# Designing a nanobody against omega-amidase YafV

The target is omega-amidase YafV from Bacteroidales, possibly a single domain of it: MKIALVQSPLAWGELQENLQNFDKKMAECEDCDVILLPEMFTSGCMMIKKSAEVAFAAKESVANAYPVVEEKMLAWAKRQHALVMGSTVYRENGKYYNRLIAAFPEGNCRYYDKRHCFRMGGENEHFTPGDRQLTFEFRGVKIAAFICYDLRFPVWCRNTQNYDLAVFVANWPESRREVWKTLLKARAIENQAFVAGVNCVGEDDNGLTYSGDSMVADARGREVGSTSPGNEAIIRVELDIEKLRQFRKKFPVLDDRDDFLFREK

The starting nanobody, numbered sequentially along the chain: EVQLVESGGGLVQPGGSLRLSCVGSGRIDSFAFMGWYRQAPGQEPEFLARILSSGILFYADSVKGRFTISRDLAKSTVYLQMDYLKPEDTAVYYCNALDEGSHEKAWGQGTQVTVSS

A model of the two together, with the target as the first chain:
């Protein structure tokens, strides 16, 4: 399976500029099965700290455009003959979600709402945590989808469904880049899976910096693809799923995993 | 609130044809997309076809070449033309839409299609 990680700057709070940017980058993702975009590729997520009024207006604007975003991702998926994944603001019944859209080239969508919402300094608006895991099969590969802060929560990410690839779309600050890099490798090792993490680069409106550090880690914790820090990049990685499955046969660590249930809320 | 109503289901022999209709309560040109799903008893819903507001068409592999999605904006209607029907096409057929204005997804109540000799 060939995957592309689109490490890009974001135009913070600027939906149309972001859509134009990713439309251009999408065309560069030829001969890929899966294309990964950063968390909140439509606007970025750290706008909440600027001012409550500005953050609310930006969140509302992106939420109102959700149908346009989903339509655009489907058009990209068809054009590129690839699964396209990224997150945006979703609103339902007065609640806001950080929603990952998995847009299939066949025209279906799957969704994942971020489980672990990173607390922001905003006074009135919080994203609602999702309550469902997403795992699906695409072109013979089992894929699980997660968002940014979910990476810190190994119980939620635990490979109970035998996924071959875990995806993390993120806006992960440079100040915590070593945590990002370490946890991506840890999730790959403990879950005996490929882990792909796609991050943004640049500076947000609050002055936080993002170095990207997008990577794919294998089940031994080796970086089988990575970006240069701080740089805009599109990296392509070919995943050897057969080699992963042979490794699981030799070291059947997943057969020894604990069974558990999440408490109902 | 967007409401969708399916019609055109019924009993048909193998190899036959049906045309399903889905009428929206508002103008369907405000929808990002409209689509068709089906569900057999005890099964998960299966994606069949979708039309984007731009006119881009999608078909599931299971129905490609046999089913055709189309729309009539003046009648606020989306259609599913089903040809060369097989017994395995027996299911309840649902339309859905995503409204650009409210970003709400809407589903119809469904229409039964039975393919049997």
């Amino acid at each position: 399976m060939k995957i592309a990680l689109v490490q890009s700057p974001l135009a913070w709070g600027e939906l149309q500029e972001n859509l134009q940017n990713f439309d251009k980058k999408m065309a560069e993702c030829e001969d890929c099965d899966v294309i990964l975009l950063p968390e909140m590729f439509t606007s970025g997520c750290m706008m909440i700290k600027k001012s409550a009024e500005v953050a609310f207006a930006a969140k509302e604007s992106v939420a109102n455009a959700y149908p346009v975003v989903e339509e655009k991702m489907l058009a990209w998926a068809k054009r590129q003959h690839a699964l396209v994944m990224g997150s945006t603001v979703y609103r339902e019944n007065g609640k806001y979600y950080n929603r990952l859209i998995a847009a299939f080239p066949e025209g279906n969508c799957r969704y994942y709402d971020k489980r672990h919402c990173f607390r922001m300094g905003g006074e009135n608006e919080h994203f609602t945590p999702g309550d469902r895991q997403l795992t699906f099969e695409f072109r013979g590969v089992k894929i699980a989808a997660f968002i940014c802060y979910d990476l810190r929560f190994p119980v939620w990410c635990r490979n109970t469904q035998n996924y071959d690839l875990a995806v993390f779309v993120a806006n992960w600050p440079e100040s915590r880049r070593e945590v990002w890099k370490t946890l991506l490798k840890a999730r790959a090792i403990e879950n005996q899976a490929f882990v792909a993490g796609v991050n943004c680069v640049g500076e947000d409106d609050n002055g936080l910096t993002y170095s990207g550090d997008s990577m794919v880690a294998d089940a031994r914790g080796r970086e089988v693809g990575s970006t240069s820090p701080g740089n805009e990049a599109i990296i392509r990685v070919e995943l050897d799923i057969e080699k992963l499955r042979q490794f699981r046969k030799k070291f059947p660590v997943l057969d020894d995993r604990d069974d558990f249930l999440f408490r109902e809320k | 609130e967007v409401q969708l109503v399916e019609s055109g289901g019924g009993l048909v022999q193998p190899g036959g044809s049906l045309r399903l209709s889905c009428v929206g309560s508002g103008r369907i040109d405000s929808f990002a997309f409209m689509g068709w799903y089906r569900q057999a008893p005890g099964q998960e819903p299966e994606f069949l076809a979708r039309i984007l507001s731009s006119g881009i068409l999608f078909y599931a592999d299971s129905v490609k070449g046999r089913f055709t999605i189309s729309r009539d904006l003046a009648k606020s209607t989306v259609y599913l033309q089903m040809d060369y029907l097989k017994p395995e096409d027996t299911a309840v057929y649902y339309c859905n839409a995503l409204d650009e204005g409210s970003h709400e997804k809407a589903w119809g109540q469904g229409t039964q299609v039975t393919v049997s000799s």

All structures and binding effects here are computed rather than measured, and they may be mistaken.

1. The first variant makes two replacements in the binder's CDR3 loop, His103→Leu and Lys105→Arg. The starting design has no reliable modelled position on the target, so its residues have no known partners. Predicted affinity falls. A greasy side chain and a different cation leave the placement uncertain, and the start remains the best design so far.

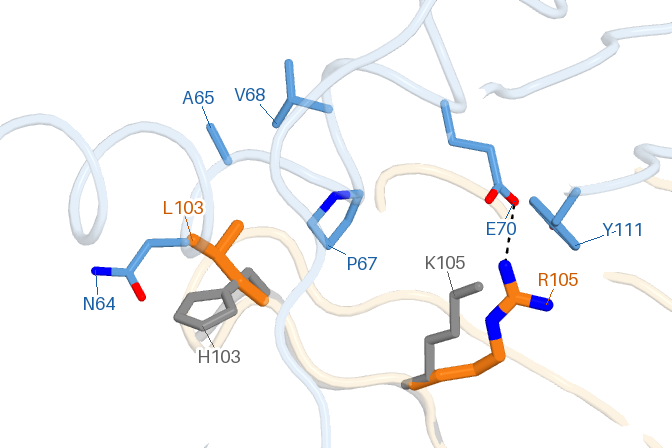
His103→Leu and Lys105→Arg near target Asn64, Pro67, Glu70 and Tyr111, with the old binder laid onto the new pose; old side chains are gray, new ones orange and target residues blue. Dashes in these pictures mark polar contacts in a single prediction; the text counts only contacts that most of the models share.

2. Leu52→Tyr and Phe58→Glu in CDR2 come with Glu100→Leu in CDR3, moving an aromatic ring and a negative charge to new positions. The set is predicted to weaken binding. With no dependable pose, there are no contacts to explain why.

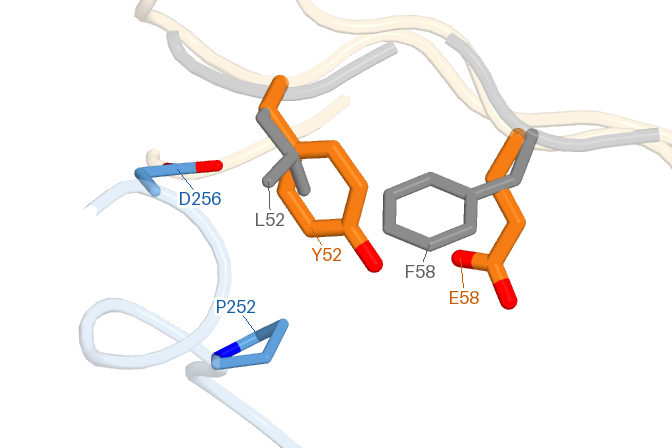
Phe58→Glu and Leu52→Tyr near target Pro252 and Asp256, with the old binder laid onto the new pose.

3. In CDR2, Arg50→Phe trades a positive charge for a ring, and Leu52→Ile moves a branch closer to the backbone. The pair is predicted to be deleterious, and the more hydrophobic loop finds no definite site.

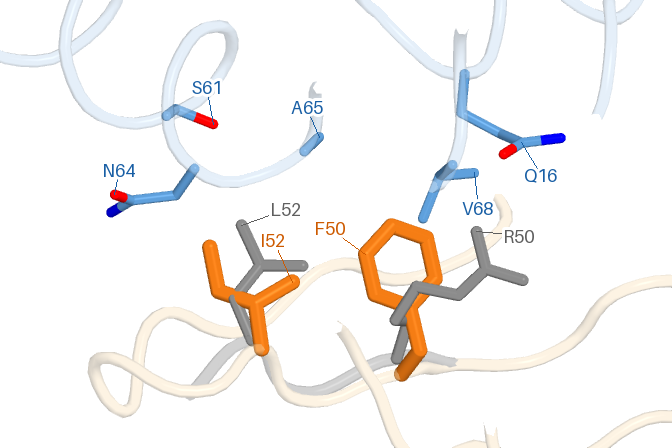
Arg50→Phe and Leu52→Ile near target Gln16, Ser61, Asn64 and Val68, with the old binder superposed.

4. Phe33→Met removes a ring from CDR1, while Ser53→Ile and Ile56→Lys rearrange the polar and nonpolar parts of CDR2. Predicted affinity drops, and the binder's position stays unresolved.

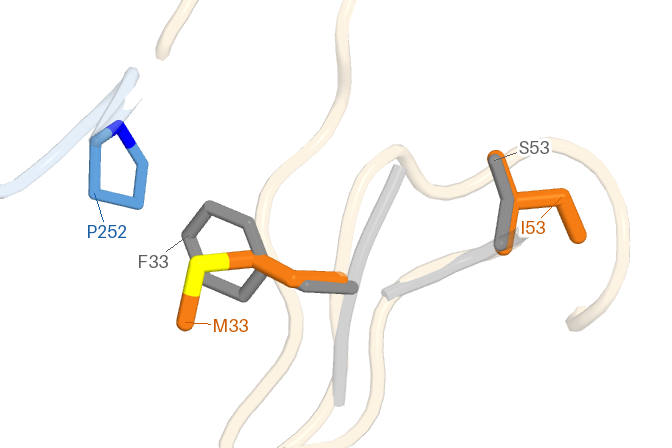
Phe33→Met and Ser53→Ile near target Pro252, with the old binder superposed.

5. Leu57→Val and Phe58→Leu shrink two CDR2 neighbours while keeping them hydrophobic. These conservative replacements are predicted to weaken binding, again without a trustworthy pose.

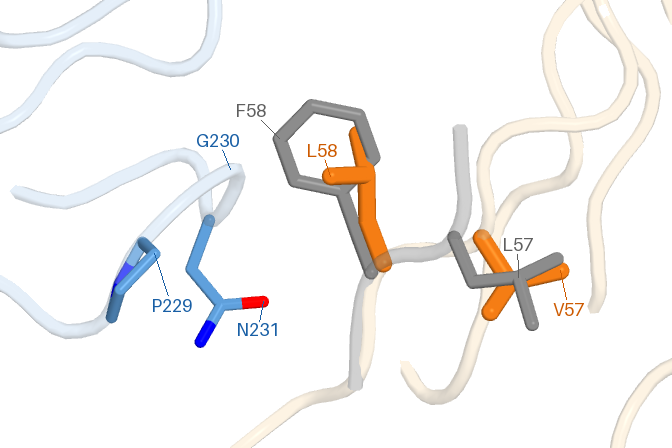
Phe58→Leu and Leu57→Val near target Pro229, Gly230 and Asn231, with the old binder superposed.

6. Arg50→Ser and Leu52→Lys shift a positive charge along CDR2, and His103→Asn puts a small amide in CDR3. The combination is predicted to be deleterious; no contacts can be assigned.

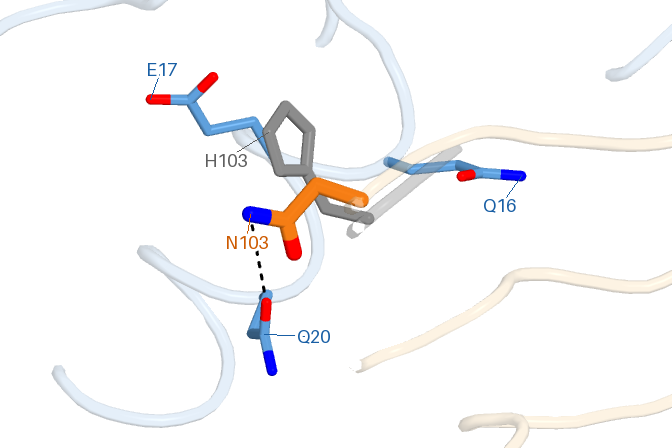
His103→Asn near target Gln16, Glu17 and Gln20, with the old binder superposed.

7. Ser53→Leu replaces a CDR2 hydroxyl with hydrocarbon, and Leu57→Ile changes only a side chain's shape. Predicted affinity falls, and the model still cannot place the binder with confidence.

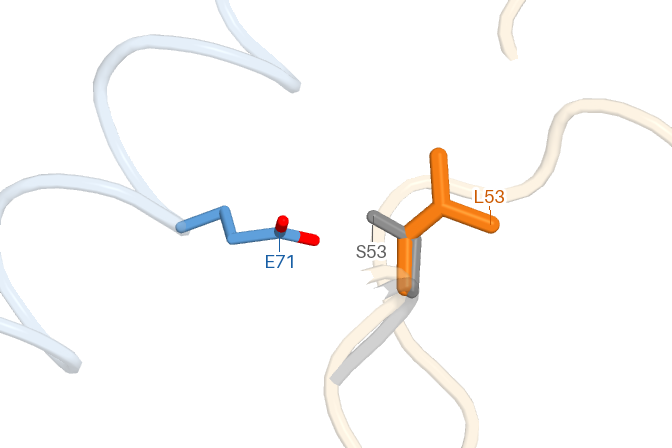
Ser53→Leu near target Glu71.

8. Phe58→His makes a CDR2 ring smaller and more polar, while Glu100→Asp shortens a CDR3 acid. This variant is predicted to weaken binding, for reasons its uncertain pose cannot reveal.

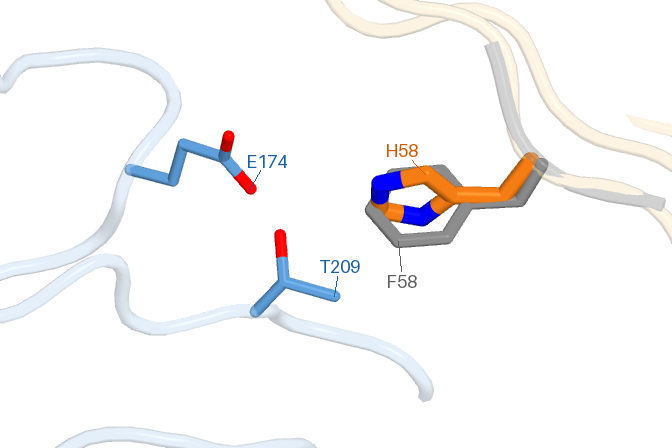
Phe58→His near target Glu174 and Thr209, with the old binder superposed.

9. Leu52→Thr and Ile56→Glu turn two hydrophobic CDR2 residues polar, one of them charged. The change is predicted to be deleterious, and no clear interface emerges.

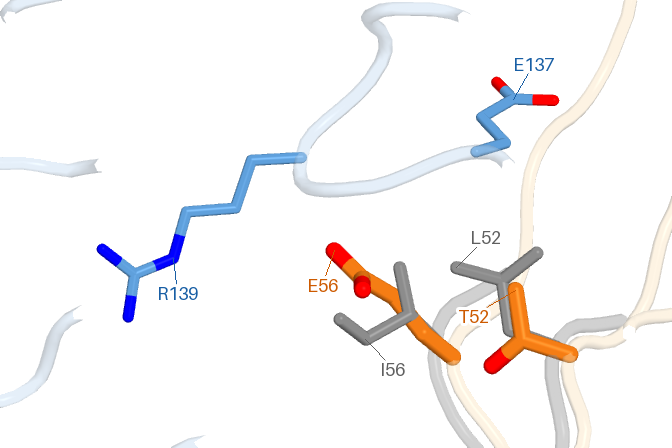
Leu52→Thr and Ile56→Glu near target Glu137 and Arg139, with the old binder superposed.

10. Ala32→Val adds bulk to CDR1, together with Leu52→Ile in CDR2. Predicted affinity declines and the pose remains doubtful. The starting sequence is still the best design so far.

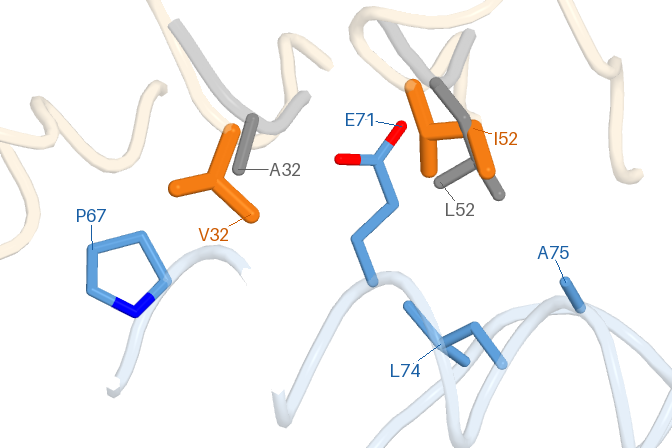
Leu52→Ile and Ala32→Val near target Pro67, Glu71, Leu74 and Ala75.

11. Phe33→Tyr in CDR1 and His103→Thr in CDR3 each introduce a hydroxyl, at positions with no established partners. Predicted affinity rises sharply, and this becomes the best design so far. The binder now has a well-defined pose. Its Tyr33 hydrogen-bonds to target Glu70 and lies against Glu70 and Leu74, one helical turn apart. Its Thr103 rests on target Tyr66 and Tyr90 and hydrogen-bonds to the backbone of Arg91, in a strand. Anchoring two loops at separate points plausibly fixes the orientation, though neither replacement can be credited alone.

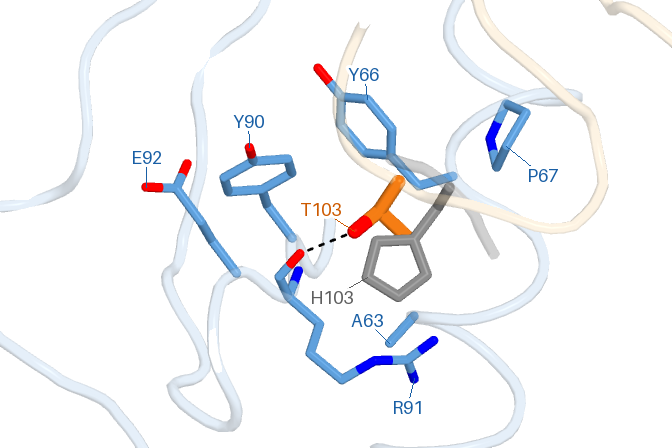
His103→Thr among target Ala63, Tyr66, Pro67, Tyr90, Arg91 and Glu92.

12. Next come Asp99→Ala and Thr103→Ser, both in CDR3. Binder Asp99 only grazes target Pro67, while Thr103 holds the tyrosine and backbone contacts just described. The pair is predicted to strengthen binding and is carried forward. Ser103 keeps those contacts, so threonine's methyl group seems unnecessary, and Ala99 still just brushes Pro67. Binder Glu100 also no longer sits close to target Glu71. The likely benefit is less repulsion, with one acid removed and another clear of the target's acidic helix.

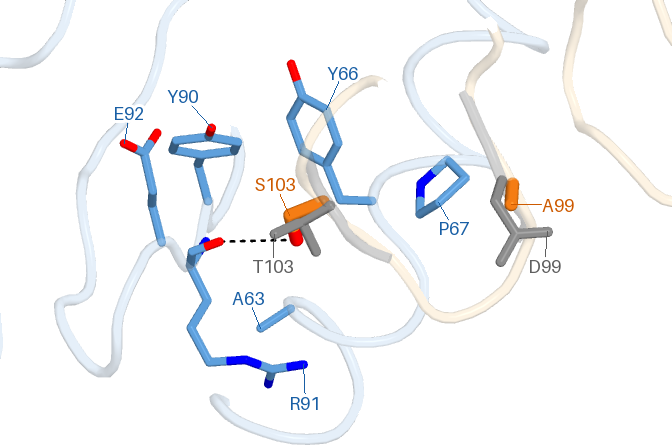
Thr103→Ser and Asp99→Ala near target Tyr66, Pro67, Tyr90 and Arg91.

13. Three CDR3 replacements follow: Glu100→Phe, Glu104→Pro and Lys105→Arg. Binder Glu100 has minimal contact with target Pro67, Glu104 presses against the like-charged Glu92, and Lys105 hydrogen-bonds to Tyr111. The set is predicted to be beneficial and becomes the best design so far. Phe100 makes a hydrophobic contact with target Val68. Pro104 still meets Glu92, but without a charge, and may stiffen the loop. Arg105 lies against Tyr111 instead of hydrogen-bonding to it. Shedding two more acids and adding nonpolar contact probably helps, but the shares cannot be separated; Arg105 was also present in variant 1, where predicted affinity fell.

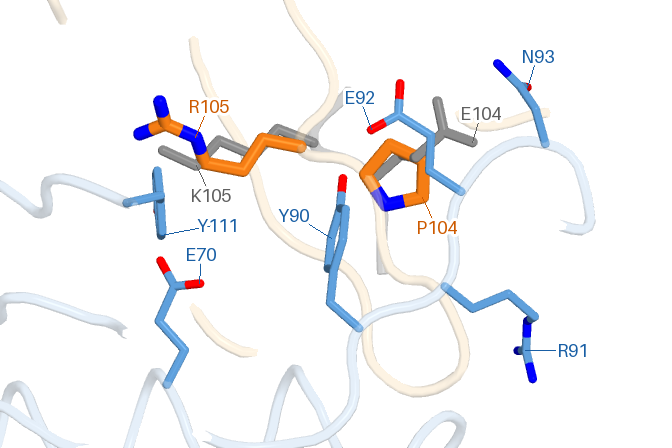
Glu104→Pro and Lys105→Arg near target Glu70, Tyr90, Glu92 and Tyr111.

14. This variant combines Tyr33→Phe with Ser103→Asn. Binder Tyr33 hydrogen-bonds to target Glu70 and covers Glu70 and Leu74; Ser103 now sits against Tyr90 and Arg91, bonding to the latter's backbone. The result is predicted to be neutral, so Tyr33 and Ser103 stay. Phe33 loses the hydrogen bond but keeps the packing, and Asn103 bonds to the backbone of target Asn93 instead. Binder Phe100 gains contact with Pro67, Pro104 with Tyr90, and Arg105 forms a salt bridge with Glu70. The hydroxyl at 33 therefore looks dispensable here, although these gains may mask its loss.

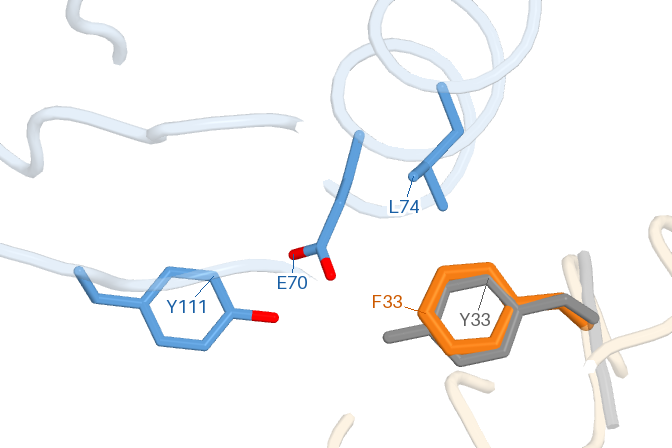
Tyr33→Phe beside target Glu70, Leu74 and Tyr111.

15. Tyr33→Arg, Gly101→Ser and Ser103→Asn are made together. Binder Tyr33 and Ser103 start with the same partners as before, and Gly101 in CDR3 lightly touches target Asn64, Pro67 and Arg91. Predicted affinity falls steeply, and the variant is dropped. Arg33 forms a salt bridge with Glu70 but leaves Leu74, Ser101 only skims Arg91, and Asn103 hydrogen-bonds to Asn93. Binder Ala32 and Leu52 lose their hold on target Glu71 and Ala75, and binder Arg105 comes near the like-charged target Arg99. Since Asn103 was tolerated in variant 14, suspicion falls on losing the ring at 33 or the flexibility of Gly101. The salt bridge apparently cannot make up the difference.

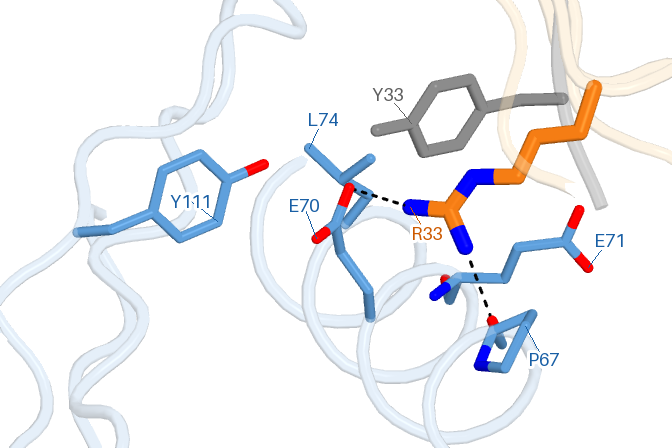
Tyr33→Arg near target Pro67, Glu70, Glu71, Leu74 and Tyr111.

16. Leu57→Gln and Phe58→Ser in CDR2 accompany Ser103→Val. The backbone of binder Leu57 hydrogen-bonds to target Lys78, Phe58 nestles among Leu74, Lys78, Pro105, Glu106 and Gly107, and Ser103 bonds to the Arg91 backbone. The variant is predicted to weaken binding greatly and is not kept. It has no reliable pose, so the cause must be inferred from the earlier contacts. Serine cannot fill the space of the Phe58 ring, and valine's side chain cannot hydrogen-bond, so two anchors may fail at once. Gln57 could in principle keep a backbone bond, but its role is not isolated.

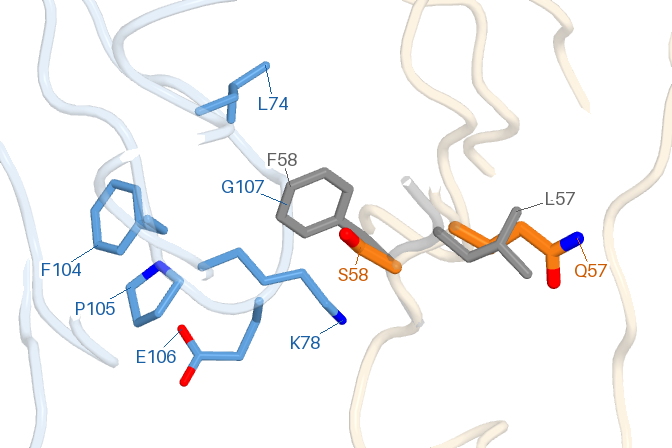
Phe58→Ser and Leu57→Gln near target Leu74, Lys78, Pro105 and Gly107, with the variant laid onto the earlier design's pose.

17. Tyr33→Gln is joined by Leu98→Arg and Arg105→Leu in CDR3. Binder Tyr33 spans target Glu70 and Leu74, Leu98 lies on Tyr66, Pro67 and Glu70, and Arg105 leans on Tyr111. The combination is predicted to be deleterious and is set aside. Gln33 keeps a hydrogen bond to Glu70 but loses the packing, and Leu105 finds no lasting partner. Arg98 retains leucine's contacts and adds a salt bridge to Glu70 and a hydrogen bond to Tyr111. Binder Ser54 and Ser103 also gain hydrogen bonds, to Glu71 and Ala63. Yet Ala32 and Leu52 again lose contact with Glu71 and Ala75, as in variant 15. This suggests that the ring at 33 helps seat its neighbours on the helix, and that extra polar bonds do not replace that fit.

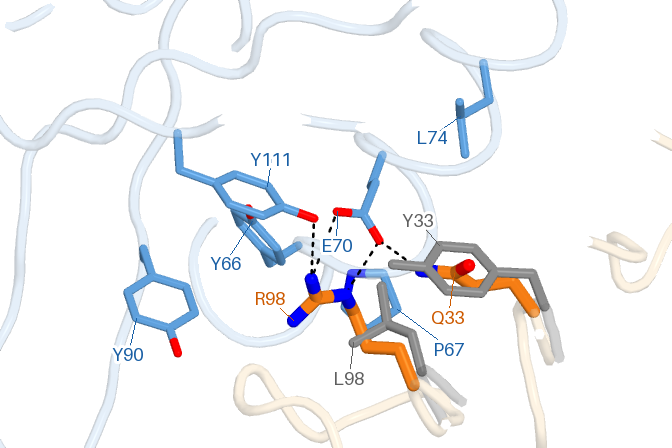
Leu98→Arg and Tyr33→Gln near target Tyr66, Pro67, Glu70, Leu74 and Tyr111.

The best design overall is variant 13, with a confidently modelled interface and far higher predicted affinity than the start. It carries Phe33→Tyr, Asp99→Ala, Glu100→Phe, His103→Ser, Glu104→Pro and Lys105→Arg.

Its sequence is: EVQLVESGGGLVQPGGSLRLSCVGSGRIDSFAYMGWYRQAPGQEPEFLARILSSGILFYADSVKGRFTISRDLAKSTVYLQMDYLKPEDTAVYYCNALAFGSSPRAWGQGTQVTVSS

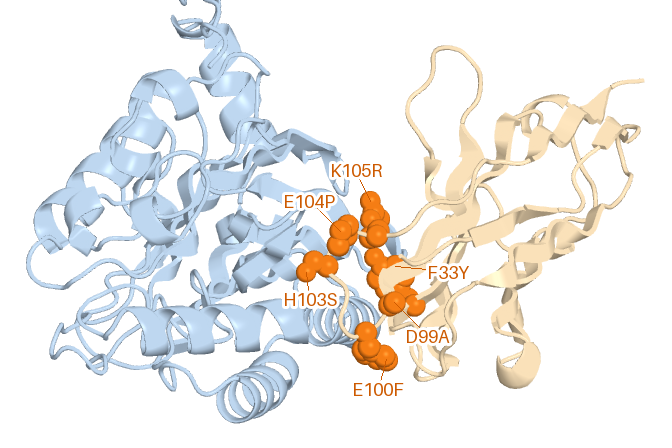
The whole final complex, with the target pale blue, the binder pale orange and side chains that differ from the start as orange spheres.

For this target, the predictions favor a binder that fits closely along the helical surface from Tyr66 to Lys78. Binder position 33 appears to need an aromatic ring, Tyr or Phe, over target Glu70 and Leu74. Around it, small Ala32 and hydrophobic Leu52, Leu98 and Phe100 cover the helix, while Ser53 hydrogen-bonds to Glu71. At one end, the bulky Phe58 fills the space between target Leu74, Lys78 and the Pro105–Gly107 stretch. Binder Ile56 and Leu57 engage Lys78, and Tyr37, Phe47 and Arg50 meet Gly107 and Asn108.

At the other end, the predictions favor a small hydrogen-bonding residue at binder 103, such as Ser or Thr, facing the target's Tyr90–Arg91 strand; Asn is tolerated in one setting. Uncharged residues suit binder 99, 100 and 104, and Arg105 supplies contact with target Tyr111. They disfavor CDR3 acids near target Glu71 and Glu92, and trading the rings at 33 or 58 for polar side chains, even where a salt bridge forms. Gly101 is safest left alone. Because every variant combines replacements, each of these preferences remains an inference.